Q: The target is a hydrolase from an Omnitrophica bacterium, possibly a single domain of it: MLRDRRKSRIIAEREDSAFVIVDFQEKLIPHIPNADSIRKNLSRIARAAGILRVPLLVTEQYPRGLGKTDPEIERAVGNVQCIEKISFSCFGEPKFLGRLKGMNVQTLLLGGIETHICIAQTALHALLAGYQVHVLVDAVGSREPAATKTALNRIKEAGGIVSTTEMALYELMGKAGSPEFKEIQALLAE

The starting design is a 66-residue minibinder: DDDDDEEIIEKLKNMSPSQHEFLFKLVAITNPDLSPEEIDELLEQFMEAAEQGDYERALEVLDQAA

Where does it sit?

A: Binder helix 2 lies across a largely nonpolar surface that includes target L28, Y62, L66, F88 and I117. Helix 1 covers target I86 and forms salt bridges with R64, E93 and K95, while helix 4 meets target Y62 and R64. Every structure here, and every gain, loss or tie, is computed rather than measured.

Q: The first design combines L12W, Q19M, T30Q and D63Y. Binder L12 grazes target I86, Q19 rests on target F88, and T30 on target K27 and L66. Binder D63 hydrogen-bonds to target Y62 and pairs with R64. Is the set tolerated without loss of affinity?

A: No, predicted affinity drops sharply, and no reliable pose emerges. Losing the polar links of binder D63 may contribute, but the four mutations cannot be judged separately.

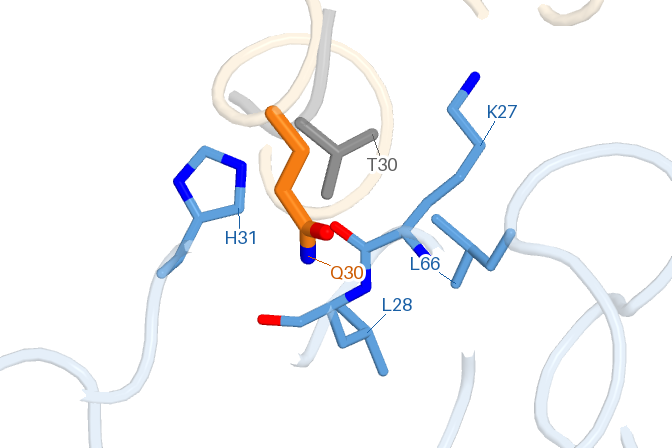
T30Q, overlaid on the earlier pose near target K27, L28, H31 and L66, with the old side chain gray, the new one orange and target residues blue. Each close-up shows one of several predicted models, with close polar atoms joined by dashes; the text follows the consensus of the predictions, so the two can differ.

Q: Describe the change in predicted affinity from T30E alone, replacing the threonine against target K27 and L66.

A: It falls, and the binder's placement is uncertain. Despite the lysine nearby, a carboxylate may be costly to strip of water beside a leucine.

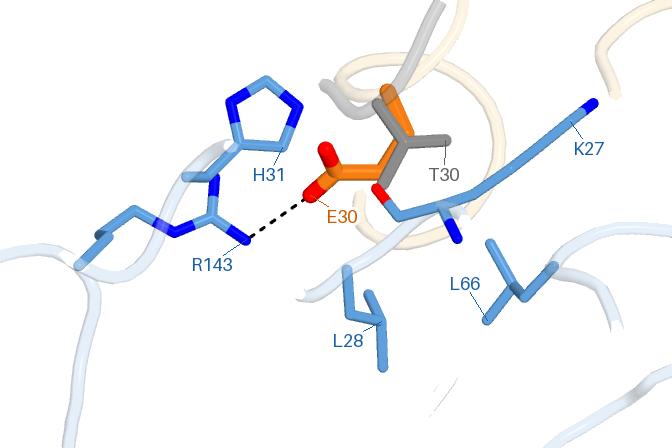
T30E with target K27, L28, H31, L66 and R143.

Q: Binder M15, in a loop, touches target I86 and F88. Does M15Q tighten or loosen the modelled complex?

A: Neither, so the starting design remains the running best. Glutamine keeps contact with target I86 and hydrogen-bonds to its backbone, but leaves F88. Binder L12 and L23 settle against target I86 as binder I8 moves off it. These gains and losses plausibly cancel.

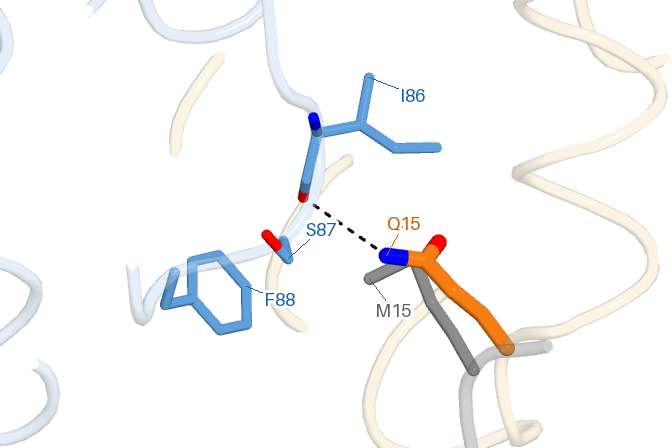
M15Q beside target I86, S87 and F88.

Q: Next come I8Q, L26W, T30W and L59D. Binder I8 touches target R64 and I86, L26 target L28, T30 target K27 and L66, and L59 target R64. How does this compare with the running best?

A: It probably underperforms by a wide margin, with no dependable pose. Two tryptophans could crowd the interface, and the polar replacements could weaken packing, but no single cause is isolated.

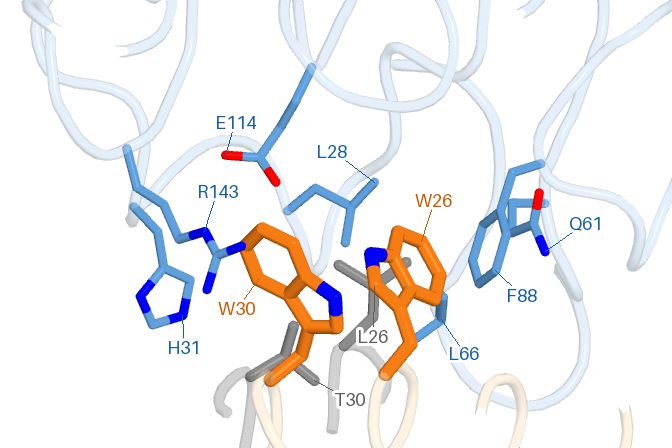
T30W and L26W among target L28, H31, Q61, L66, F88, E114 and R143.

Q: Binder D1, at the chain's tip, only brushes target R64. Is D1E tolerated?

A: Yes, with predicted affinity essentially unchanged. The glutamate keeps the charge and finds no lasting partner, which likely explains the tie. It is not kept.

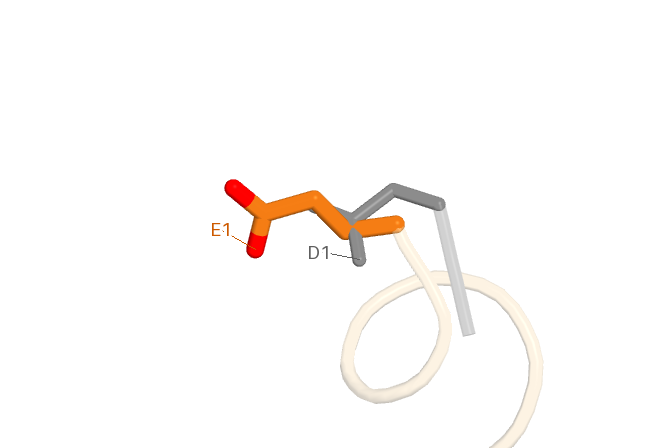
D1E, with no target residue close enough to draw.

Q: Binder I29, on helix 2, lightly touches target H31 and R143. What does I29S do to predicted affinity?

A: It rises. Serine hydrogen-bonds to target R143, and a small hydroxyl group probably suits that charged side chain better than a poorly packed hydrocarbon does. I29S is carried forward.

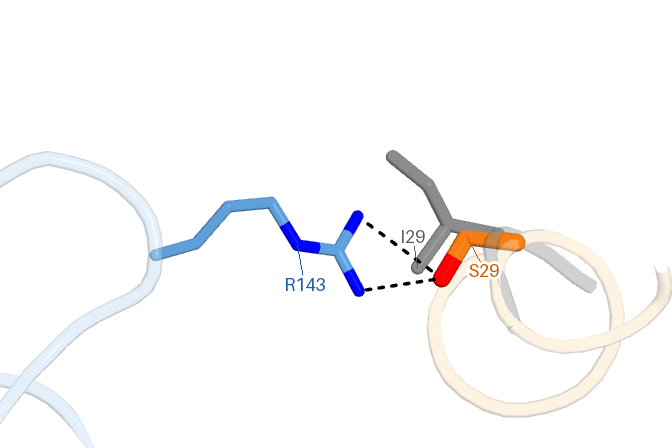
I29S beside target R143.

Q: Binder I8 rests against target R64 and I86, and binder V27 against target Y62 and L66. In the model, do I8V and V27M together tighten or loosen the complex?

A: They loosen it greatly, leaving no trustworthy pose. Methionine may be too long for its space, or the shorter valine may give up useful packing; either or both could matter.

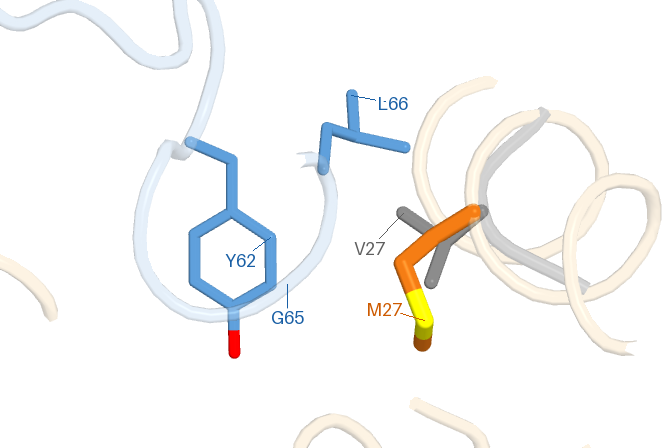
V27M near target Y62, G65 and L66.

Q: Binder F22, on helix 2, lies against target F88 and I117. Evaluate F22Y against the running best.

A: It probably matches it, and is not adopted. Tyrosine retains target F88 but loses I117, suggesting that reaching I117 from this position adds little.

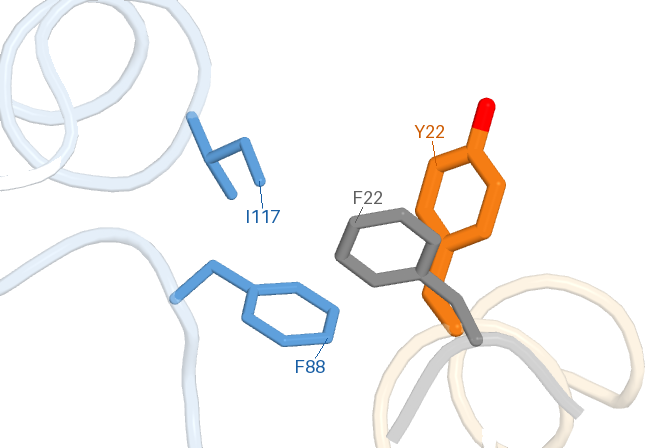
F22Y with target F88 and I117.

Q: Back to binder T30, against target K27 and L66. Is T30F tolerated without loss of affinity?

A: Yes, and predicted affinity even improves. Phenylalanine lies against target L28, H31 and R143, with a backbone hydrogen bond to H31. Binder L26 gains target Q61 and F88, and binder L59 gains target Y62. Meanwhile binder Q19 and L23 leave target F88, and binder F22 leaves target I117. The ring probably fills space that threonine cannot, without the charge of glutamate. T30F joins I29S in the running best.

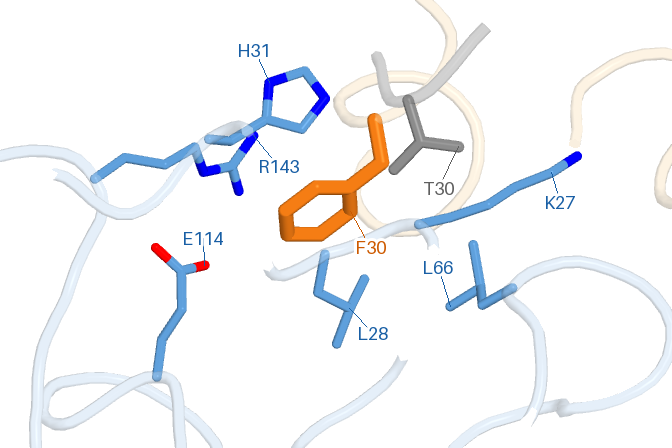
T30F among target K27, L28, H31, L66, E114 and R143.

Q: Binder M15 now touches only target I86, and binder F22 only target F88. Describe the change from M15Q with F22A.

A: Predicted affinity rises, and both are kept. Each new residue retains the same partner, while binder I8 gains target Y62. The earlier tie for M15Q hints that removing the ring helps the binder settle, but that tie comes from a different background, so the credit stays with the pair.

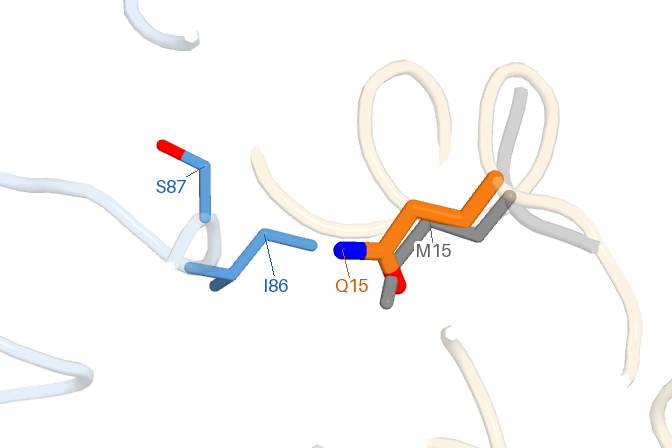
M15Q next to target I86 and S87.

Q: Binder D40 and Q52, on helix 3, have no lasting contact with the target. Do D40E and Q52A tighten or loosen the complex?

A: Neither; the modelled complex is about as tight as before. The replacements also stay out of contact, presumably the reason, and are not retained.

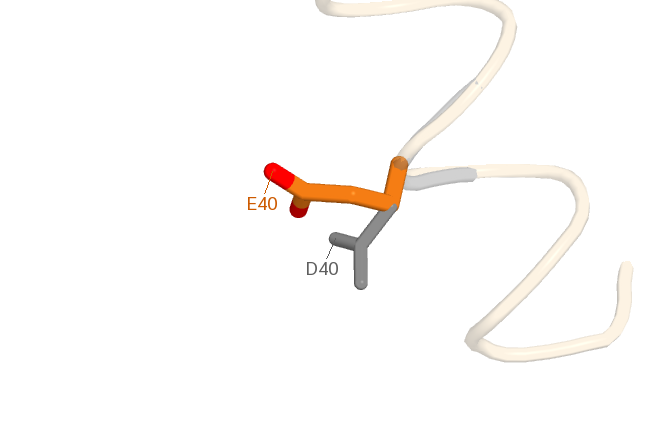
D40E, with no target residue within drawing range.

Q: Binder E44, on the same helix, is also off the interface. How does E44R with Q52A compare with the running best?

A: It probably performs about equally. Neither new residue engages the target, and binder D63 loses its backbone hydrogen bond to target Y62 at no evident cost. The running best stands.

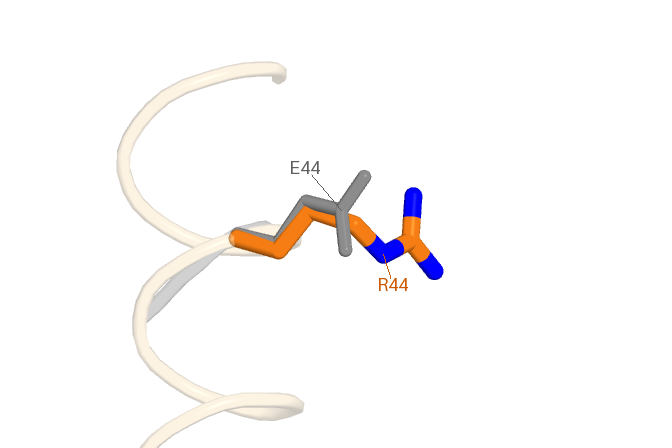
E44R, with no target residue near enough to show.

Q: Now take D3E, D4E, L26F and A66S. Binder D3 has no stable partner, while D4 pairs with target R64 close to the like-charged E84. Binder L26 touches target Q61 and F88. Binder A66 touches target G65 and makes a backbone hydrogen bond to K27. Are these tolerated?

A: Yes, and computed affinity improves, so all four are carried forward. Binder F26 reaches target L66 and I117 as well as Q61 and F88, and binder F30 gains target L66. Binder E3 and E4 behave like the aspartates. Binder S66 keeps only target G65, and backbone hydrogen bonds from binder S29 to target R143 and binder D63 to target Y62 disappear. Broader nonpolar packing by the new ring is a plausible explanation, though no design isolates it.

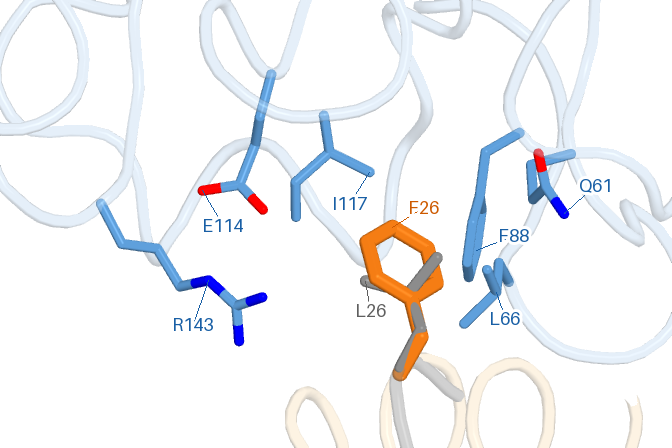
L26F among target Q61, L66, F88, E114, I117 and R143.

Q: Consider I8Y, Q15L, F30Y and L62W. Binder I8 touches target Y62 and R64, Q15 target I86, and L62 target Y62. Binder F30 meets target L28, H31, L66 and R143. How does predicted affinity change?

A: It falls steeply. Binder Y8 adds target I86 and a hydrogen bond to E84. Binder Y30 adds hydrogen bonds to target H31 and E114, binder S29 regains its backbone bond to target R143, and binder W62 stays on target Y62. However, binder L15 only skims target I86, and binder E4, A22 and F26 lose target R64, F88 and L66, respectively. The contacts do not readily explain so large a drop. Added bulk may strain the fit, and new hydrogen bonds need not repay the cost of burying polar groups.

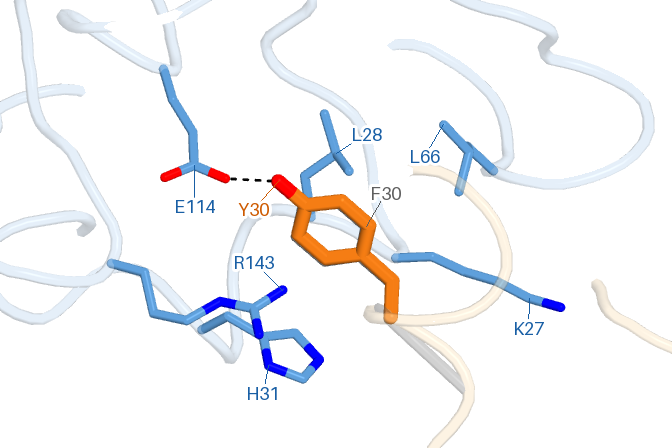
F30Y with target K27, L28, H31, L66, E114 and R143.

Q: Binder F26 covers target Q61, L66, F88 and I117, while binder D63 hydrogen-bonds to target Y62 and pairs with R64. Do F26D and D63E tighten or loosen the modelled complex?

A: They loosen it. Binder D26 forms a salt bridge with target R143, but lies near the negative E114 and keeps only F88 from the old patch. Binder E63 holds target R64 but loses the bond to Y62. Binder E4 and L59 release target R64, and binder I8 leaves target Y62, although binder Q15 gains a hydrogen bond to the backbone of target I86. Lost packing, repulsion and the missing tyrosine bond could all contribute.

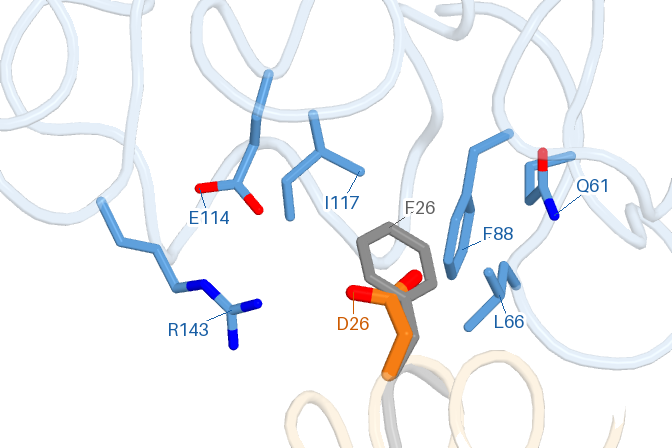
F26D among target Q61, L66, F88, E114, I117 and R143.

Q: Which design is best overall?

A: The one carrying D3E, D4E, M15Q, F22A, L26F, I29S, T30F and A66S. Its interface is modelled with confidence, and it is predicted to bind far better than the start: DDEEDEEIIEKLKNQSPSQHEALFKFVASFNPDLSPEEIDELLEQFMEAAEQGDYERALEVLDQAS

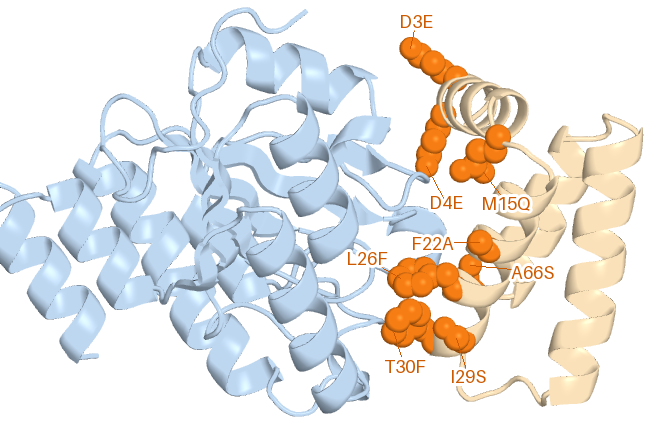
The final complex, with the target pale blue, the binder pale orange and side chains that differ from the start as orange spheres.

Q: What does this target want from a binder?

A: The predictions favor a nonpolar face on helix 2. Phenylalanine at binder position 30 covers target L28, H31, L66 and R143, and serine at binder position 29 hydrogen-bonds to target R143; each has support from a single mutation. Binder F26 over target F88 and I117, a small A22 and a polar Q15 are favored as parts of combinations.

Around that core, the favored design keeps aliphatic binder I8, V27, L59 and L62 against target Y62, and binder L12 and L23 against target I86. Acidic binder residues 4, 5 and 63 pair with target R64, binder E7 with target K95, and binder K11 with target E93.

The predictions argue against an acid at binder position 30 and, less directly, at 26. They also disfavor the combinations that replace binder I8 while enlarging other interface residues, and each one containing tryptophan. The mutations at the binder's first residue and on helix 3 make little predicted difference.